Student: The target is the molybdopterin synthase sulfur carrier subunit from Actinomycetes: MGATVFLPQALQADSGGVAKVDIPLGDGGTLPLSGVLDELASRHPRLNQRIRDEQGRLRRFVNVYVDSDECRALSGLDTPVTNGSEVRVMPSVAGG

The starting binder is an antibody Fv: VH: QVQLVQSGAEVKKPGASVKVSCKASGYTFTRHPMNWVRQATGQGLEWMGWMNPKKDRTGYAQKFQGRVTMTRNTSISTAYMELSSLRSEDTAVYYCARNEPARDGGGYPGMDVWGQGTTVTVSS VL: QSVLTQPPSVSAAPGQKVTISCSGSSSNIGVYSVYWYQQLPGTAPKLLIYSNDERASGIPDRFSGSKSGTSATLGITGLQTGDEADYYCGTLDTSSLHGHVFGGGTKLTVL

Predicted complex (target, then binder):
């Protein structure tokens, strides 16, 4: 059981060519979004550099959705991610 | 300065509805989620729901599902909370409170600005 | 009933220090940030502490927060009669993407 991270085609070169990555959430069945991204980063460090800066903050032109909501409209990187959640990483279309 | 100003006190009978308004000023209304929190006399804080004013999306606490509707009018920077089928247990002060947006994806910043509260009394 | 447990009341004399505890679980405080609110009599709550230990704008440094394991603590030093208020901890509700949960509140009396 866990969450699934979906990657846009533009980032798949940095994920070893995969469009989605399954992230286990452990016995508690929940992690903050930052914890999901940390697990993603442990597997794909170059992908993390496209998503977060050196301070671990989301890059300004990267949107991360938890299910239907962009995380900045929720609790940012503290947003709870639970079993069956879909996490979608989307570069901003406006270039910013 | 950033402010949330709520509508005035209401007295209602059981079975009626109430709609409380919350007018925002001093910031970009659509960039900050709005929460509604109530507090019965002598009791603690109870989160009722959340509304994203940019996309008109909402999430409600299970206890209020089916009785609460949260809306907004972005042209006048105003959020609304309507609670229907009122009971005496709904007597409380109702607050709107905005989240500070996690613009850089940092940790949860809390509800940084609160309205003054709207007292709703339900009595027969 | 409250997911987060706080003592119902604490008291101390002016100038002293108090701590207010907030006990949760491994699925809320153990994982997510804690915030604290002060509610003076007859007023709306005011954010004191966010991200476990960060003071909100304008909050004096005699207010402090900490978190250890599944518990959090609000510390107040140099107590003043104006600190007499209700204090609430809060964190994210793990049953909902959007939700918040509060402790039951602690009434601080300054003798």
């Amino acid at each position: 059981m866990g969450a699934t991270v979906f990657l846009p085609q533009a980032l798949q070169a940095d994920s070893g060519g995969v469009a989605k990555v399954d992230i286990p959430l452990g016995d508690g069945g929940t992690l903050p979004l930052s914890g999901v991204l940390d697990e993603l980063a442990s597997r794909h460090p170059r992908l993390n550099q496209r998503i977060r800066d050196e301070q671990g903050r989301l890059r300004r032109f990267v949107n991360v959705y938890v299910d239907s909501d962009e995380c900045r409209a929720l609790s940012g990187l503290d947003t709870p991610v639970t079993n069956g959640s879909e996490v979608r990483v989307m570069p901003s279309v406006a270039g910013g | 300065q950033v402010q949330l100003v709520q509508s005035g006190a209401e007295v209602k009978k059981p079975g009626a509805s109430v709609k409380v308004s919350c007018k925002a000023s001093g910031y970009t209304f659509t960039r900050h989620p709005m929460n509604w929190v109530r507090q019965a006399t002598g009791q603690g804080l109870e989160w009722m729901g959340w509304m994203n004013p940019k996309k008109d999306r909402t999430g409600y606490a299970q206890k209020f599902q089916g009785r609460v509707t949260m809306t907004r009018n972005t042209s006048i920077s105003t959020a609304y909370m309507e609670l229907s089928s009122l009971r005496s247990e709904d007597t409380a002060v109702y607050y709107c409170a905005r989240n500070e947006p996690a613009r850089d994806g940092g940790g949860y910043p809390g509800m940084d600005v609160w309205g003054q509260g709207t007292t709703v009394t339900v009595s027969s | 009933q409250s997911v987060l447990t706080q003592p119902p009341s604490v008291s101390a004399a002016p100038g002293q220090k108090v701590t207010i505890s907030c006990s949760g679980s491994s699925s809320n405080i153990g994982v997510y940030s804690v915030y604290w609110y002060q509610q003076l009599p007859g007023t709306a709550p005011k954010l004191l502490i966010y991200s476990n230990d960060e003071r909100a704008s304008g909050i004096p440094d005699r207010f402090s927060g900490s978190k250890s394991g599944t518990s959090a603590t609000l510390g107040i030093t140099g107590l003043q009669t104006g600190d007499e208020a209700d204090y609430y901890c809060g964190t994210l509700d793990t049953s909902s993407l959007h939700g918040h949960v509060f402790g039951g509140g602690t009434k601080l009396t300054v003798l």

How does it sit on the target?

Tutor: The structures and binding outcomes here are all computed predictions, not experimental measurements. Numbering is sequential along each chain, and binder residues are labelled heavy or light.

CDR-H3 lies against the target with heavy Gly106 hydrogen bonding, backbone to backbone, to target Leu77, and heavy Tyr108 resting on target Ser75 and Asp78. Light Tyr32, Ser33 and Leu92 also gather around that aspartate. Heavy Trp50 and light His98 meet target Leu74, heavy Pro33 touches target Ala73, and heavy Arg57 forms a salt bridge with target Asp69.

Student: Light Tyr32 hydrogen bonds to target Thr30 and covers Pro32, Asp78 and Pro80, while light Thr94 grazes target Thr82. How does mutating light Tyr32 to Arg and light Thr94 to Val change affinity?

Tutor: It probably lowers it greatly, according to the prediction. No reliable pose emerges. Losing an aromatic ring against the target's prolines may be the cause, but the two mutations cannot be separated.

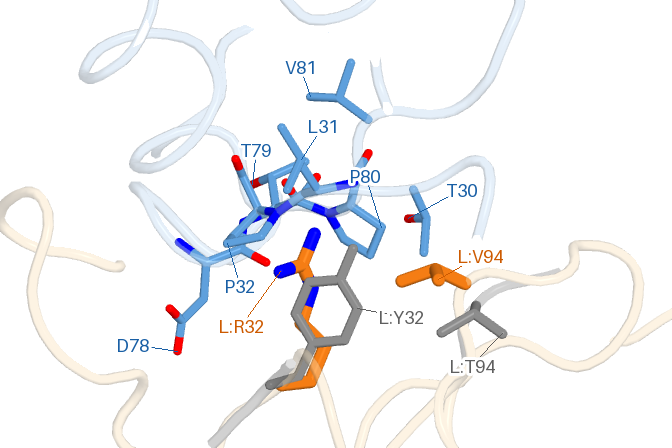
Light Tyr32 to Arg and Thr94 to Val, overlaid on the earlier pose near target Thr30, Pro32 and Pro80, with old side chains gray, new ones orange and target residues blue. Here and below, any dashes link polar atoms that lie close in one sampled model; a bond that most other predictions lack is treated as absent in the text.

Student: Heavy Asp104 rests on target Arg57, and heavy Gly107 skims target Ser75 and Asp78. Verdict on heavy Asp104 to Trp with heavy Gly107 to His?

Tutor: Predicted to be beneficial, so this becomes the running best. The tryptophan only brushes target Arg57 and Leu58, while the histidine sits against Leu77 and Asp78 and hydrogen bonds to the latter. Heavy Arg57 also gains a hydrogen bond to target Ser68. The histidine's contacts offer a plausible explanation, though neither mutation appears alone.

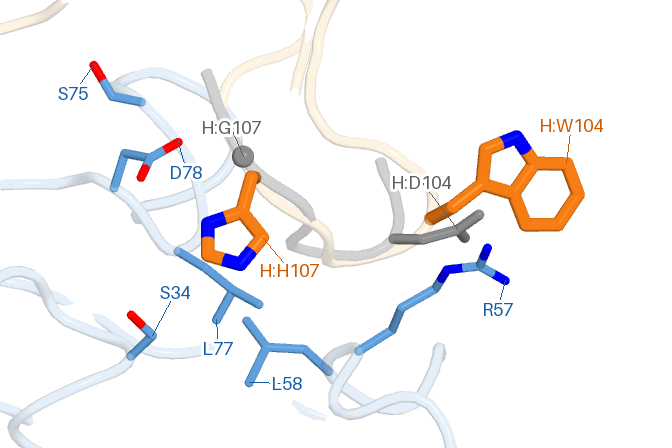
Heavy Gly107 to His and Asp104 to Trp, with target Arg57, Leu58, Leu77 and Asp78.

Student: Heavy Ala102 touches target Arg72, and light Tyr32 lies over target Pro32, Asp78 and Pro80. How would you describe the impact of heavy Ala102 to Pro with light Tyr32 to Phe?

Tutor: Most likely negligible for predicted binding, so the running best stands. The proline reaches target Arg72, Ser75 and Gly76, and the phenylalanine meets Thr30, Leu31, Pro32 and Pro80. Keeping the aromatic ring may preserve the useful packing.

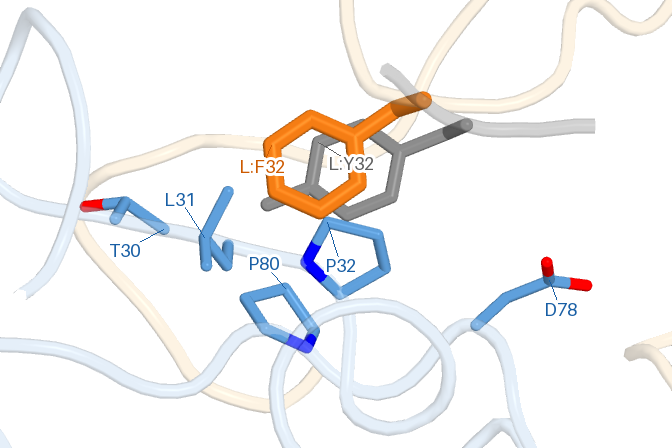
Light Tyr32 to Phe, with target Thr30, Leu31, Pro32 and Pro80.

Student: Heavy Trp50 leans on target Leu74, and heavy Gly106 bonds to the backbone of target Leu77. Would the binder bind better or worse after heavy Trp50 to Leu and heavy Gly106 to Trp?

Tutor: Worse, the model suggests. The new leucine makes no lasting target contact. The new tryptophan keeps the backbone bond and touches target Gly56, Arg57 and Leu77, while heavy Ala102 gains a backbone bond to target Arg72. Losing either the Leu74 contact or glycine's flexibility could outweigh those gains.

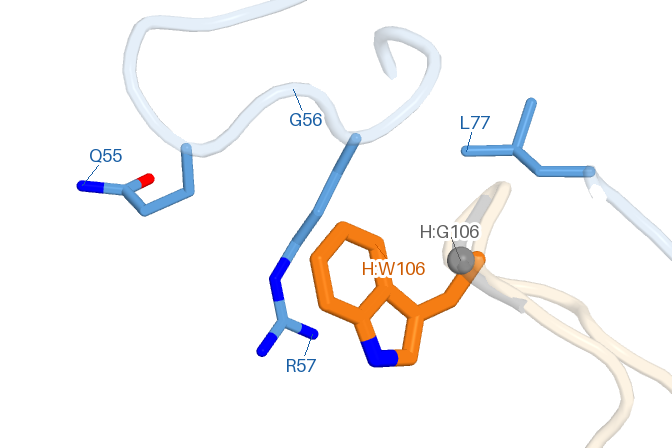
Heavy Gly106 to Trp, with target Gly56, Arg57 and Leu77.

Student: Heavy Gly105 shares a backbone hydrogen bond with target Leu58. Is heavy Gly105 to Glu bad news for binding?

Tutor: Yes, very bad news in the prediction. The complex has no dependable pose. Glycine allows close approach and unusual backbone angles, and a charged side chain probably does not fit this stretch of the loop.

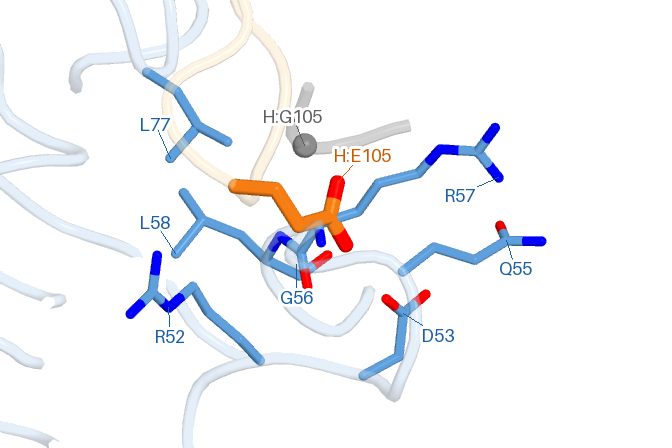
Heavy Gly105 to Glu, overlaid on the earlier pose near target Asp53, Arg57 and Leu58.

Student: Heavy Arg31 has no persistent target contact, and heavy Pro101 just reaches target Arg72. How does mutating heavy Arg31 to Asp and heavy Pro101 to Glu change affinity?

Tutor: It is expected to raise it greatly, and this becomes the running best. The aspartate still lacks a lasting contact and the glutamate only grazes target Arg72, but heavy Ala102 gains a backbone bond to that arginine. Direct contacts explain little. Removing proline may let the loop settle, or the shift toward negative charge may help.

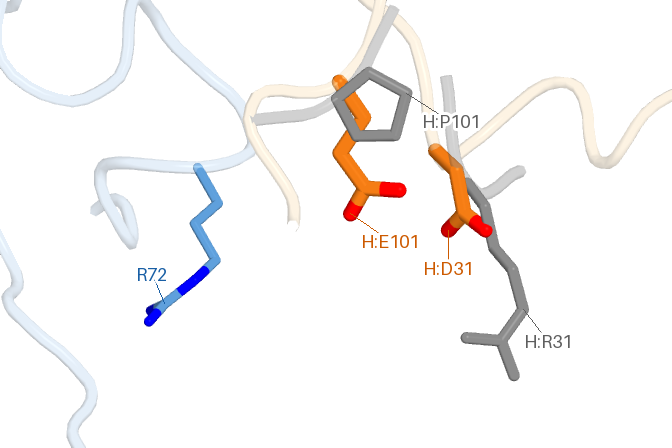
Heavy Pro101 to Glu and Arg31 to Asp, with target Arg72.

Student: Heavy Gly106 still pairs with the backbone of target Leu77. Verdict on heavy Gly106 to Asn?

Tutor: Strongly detrimental, as modelled. The asparagine keeps that bond and touches target Arg57, Leu58 and Leu77, but neighbouring heavy Gly105 loses its bond to Leu58. A side chain here seems to add contact at the expense of the loop's fit.

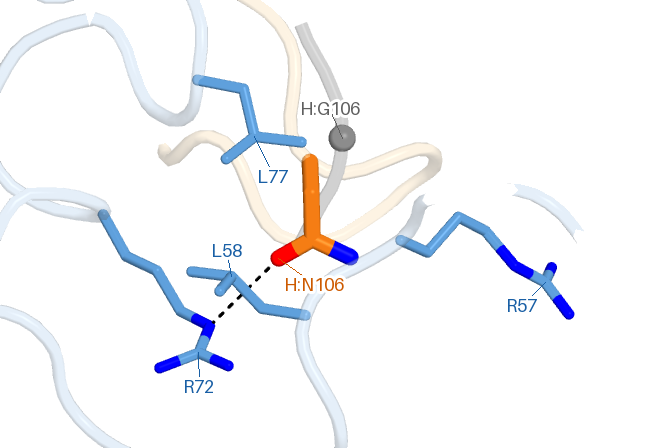
Heavy Gly106 to Asn, with target Arg57, Leu58 and Leu77.

Student: Light Ser33 hydrogen bonds to target Asp78, and light Leu92 presses against the same residue. What is the impact of light Ser33 to Tyr with light Leu92 to Asn?

Tutor: Very negative, most likely, for predicted binding. The pose is too uncertain to read contacts from. Replacing a small hydrogen bond partner with a bulky ring, and a nonpolar neighbour with a polar one, probably disrupts the fit around target Asp78.

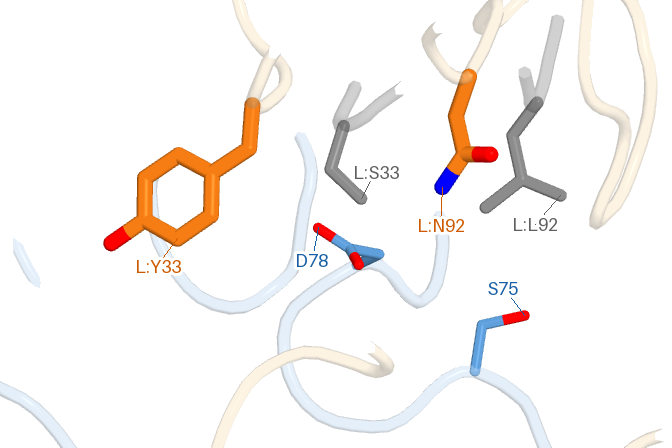
Light Leu92 to Asn and Ser33 to Tyr, with target Ser75 and Asp78.

Student: Heavy Glu101 grazes target Arg72, and light His98 sits on target Leu74 and Pro80. Would binding be better or worse after heavy Glu101 to Pro and light His98 to Tyr?

Tutor: Worse, by the prediction. Both new residues keep the same partners, so contacts do not explain it. Restoring proline may constrain CDR-H3, but the larger light-chain ring could also contribute.

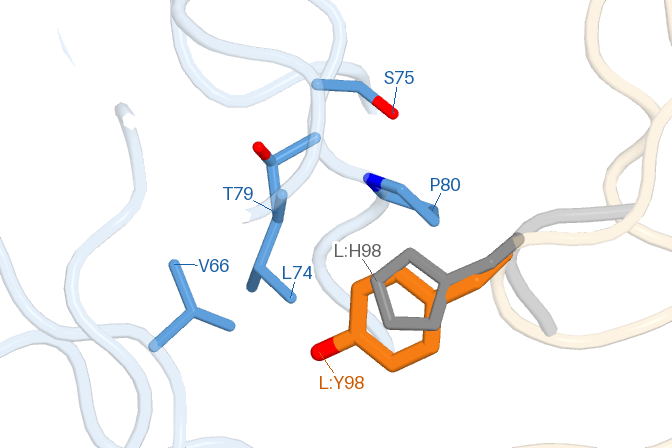
Light His98 to Tyr, with target Leu74 and Pro80.

Student: Heavy Trp104 only brushes target Arg57 and Leu58. Is heavy Trp104 to Asn bad news?

Tutor: No, it is good news for predicted binding, and this mutant becomes the running best. The asparagine settles against target Arg57. A compact polar group probably suits that charged neighbour better than a large ring with little to rest on.

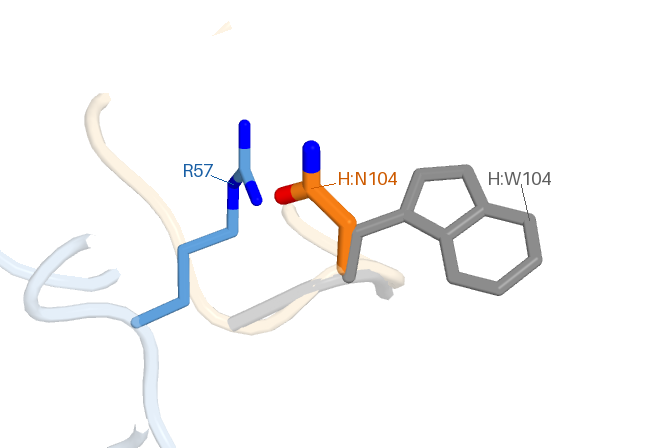
Heavy Trp104 to Asn, with target Arg57.

Student: Heavy Gly106 retains its backbone bond to target Leu77. How does heavy Gly106 to Tyr change affinity?

Tutor: It probably lowers it sharply, as computed, and no trustworthy pose results. Since the smaller asparagine also fares badly, the requirement may be glycine's backbone freedom as much as its size.

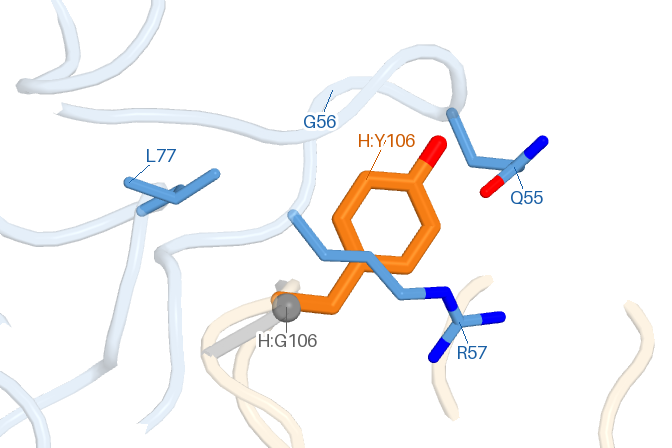
Heavy Gly106 to Tyr, with target Gly56, Arg57 and Leu77.

Student: Heavy Tyr108 lies against target Ser75 and Asp78 and hydrogen bonds to both through its backbone. Verdict on heavy Tyr108 to His?

Tutor: Predicted to be highly detrimental. Yet histidine keeps those interactions, and light Leu97 and His98 gain contact with target Pro80, so the contacts leave the drop unexplained. Perhaps tyrosine's larger ring fills the space or supports the loop better.

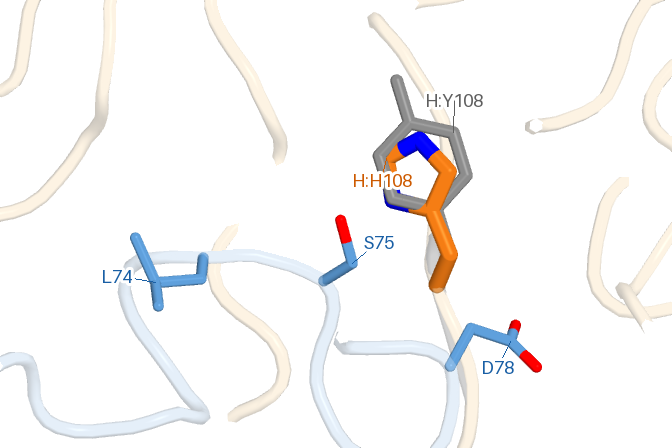
Heavy Tyr108 to His, with target Leu74, Ser75 and Asp78.

Student: Heavy Asn99 scarcely reaches target Leu74, and heavy Gly105 bonds to the backbone of target Leu58. How would you describe the impact of heavy Asn99 to Leu with heavy Gly105 to Glu?

Tutor: Severely negative in the model, with no credible pose. The glutamate does similar damage alone in an earlier mutant, so it could account for this, leaving the leucine's effect unknown.

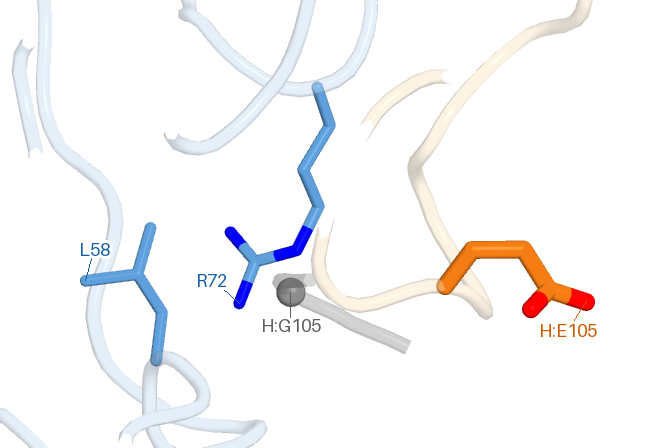
Heavy Gly105 to Glu, overlaid on the earlier pose near target Leu58 and Arg72.

Student: Heavy Tyr108 rests on target Ser75 and Asp78, and light Ser33 bonds to that aspartate through both backbone and side chain. Better or worse after heavy Tyr108 to Asn and light Ser33 to Tyr?

Tutor: Much worse binding is expected. The asparagine keeps the backbone bonds and adds a hydrogen bond to target Ser75, but stops packing against Asp78, which the new tyrosine hardly reaches. Light Tyr35 picks up a bond to target Asp78, and light Leu97 and His98 meet target Pro80. These gains apparently cannot replace the original arrangement around the aspartate.

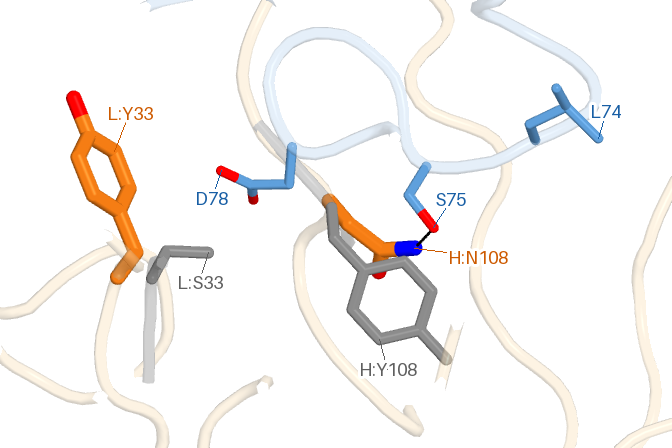
Heavy Tyr108 to Asn and light Ser33 to Tyr, with target Leu74, Ser75 and Asp78.

Student: Light Tyr32 now covers target Pro32 and Asp78. Is light Tyr32 to Phe, by itself, bad news?

Tutor: No, it is predicted to be neither good nor bad, and the tyrosine stays. Phenylalanine keeps those contacts and reaches target Pro80, as does light His98. The hydroxyl therefore looks dispensable.

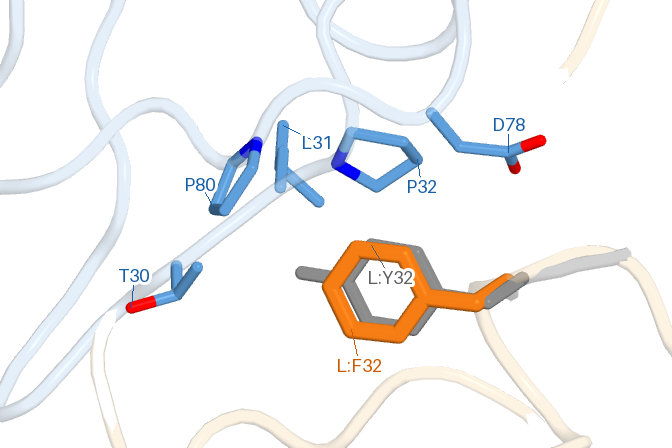
Light Tyr32 to Phe, with target Pro32, Asp78 and Pro80.

Student: Heavy Glu101 still only skims target Arg72. How does heavy Glu101 to Tyr change affinity?

Tutor: It probably leaves predicted affinity about unchanged, so the glutamate stays. Tyrosine hydrogen bonds to target Glu70 and lies against Glu70, Arg72 and Ala73. Heavy Arg57 adds packing with target Asp69, while heavy Asn99 and Ala102 add hydrogen bonds to target Leu74 and Arg72, respectively. Extra contacts need not bring a gain, and negative charge seems unnecessary here.

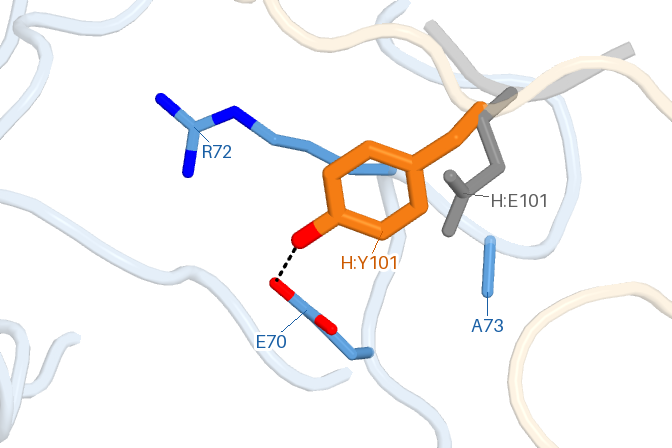
Heavy Glu101 to Tyr, with target Glu70, Arg72 and Ala73.

Student: Light Tyr32 touches target Pro32 and Asp78, and light Leu92 spans target Asp78 and Pro80. Verdict on light Tyr32 to Phe with light Leu92 to Val?

Tutor: Detrimental, as computed. Phenylalanine meets target Leu31, Pro32, Asp78 and Pro80, but valine reaches only Pro80, and heavy Ala102 loses its backbone bond to target Arg72. Since the phenylalanine is neutral alone, the shorter valine is the likely cause.

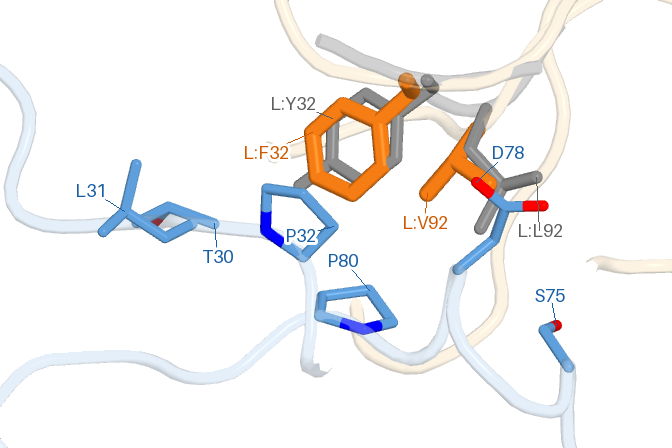
Light Tyr32 to Phe and Leu92 to Val, with target Pro32, Asp78 and Pro80.

Student: Which design ranks best overall?

Tutor: The one carrying heavy Arg31 to Asp, Pro101 to Glu, Asp104 to Asn and Gly107 to His, with the light chain unchanged. It is predicted to bind far better than the start, with a confidently modelled interface.

Its sequence is: VH: QVQLVQSGAEVKKPGASVKVSCKASGYTFTDHPMNWVRQATGQGLEWMGWMNPKKDRTGYAQKFQGRVTMTRNTSISTAYMELSSLRSEDTAVYYCARNEEARNGGHYPGMDVWGQGTTVTVSS VL: QSVLTQPPSVSAAPGQKVTISCSGSSSNIGVYSVYWYQQLPGTAPKLLIYSNDERASGIPDRFSGSKSGTSATLGITGLQTGDEADYYCGTLDTSSLHGHVFGGGTKLTVL

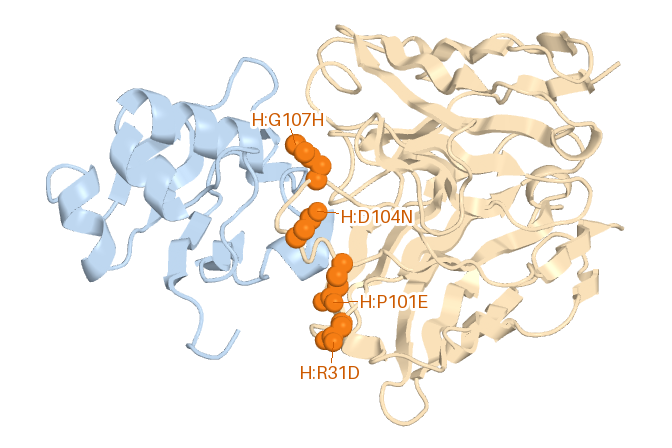
The whole final complex, with the target pale blue, the binder pale orange and side chains that differ from the start as orange spheres.

Student: So what does this target want from a binder?

Tutor: The predictions favor a CDR-H3 that pairs with the target's backbone: heavy Ala102 with target Arg72, heavy Gly105 with target Leu58, heavy Gly106 with target Leu77, and heavy Tyr108 with target Ser75. They prefer compact, polar asparagine over tryptophan at heavy 104, and accept glutamate or tyrosine at heavy 101. Aspartate at heavy 31 and histidine at heavy 107 belong to favorable pairs of mutations, though their separate effects are unknown.

They also favor surrounding target Asp78 with hydrogen bond partners, light Ser33 and heavy His107, and with packing from heavy Tyr108, light Leu92 and an aromatic ring at light 32. Around that core, light His98 covers target Leu74, and positively charged heavy Lys55 and Arg57 pair with target Asp69.

They disfavor replacing either glycine at heavy 105 and 106, or shrinking heavy Tyr108. On the weaker evidence of paired mutations, they also argue against shortening light Leu92, adding bulk at light 33, placing arginine at light 32 and restoring proline at heavy 101.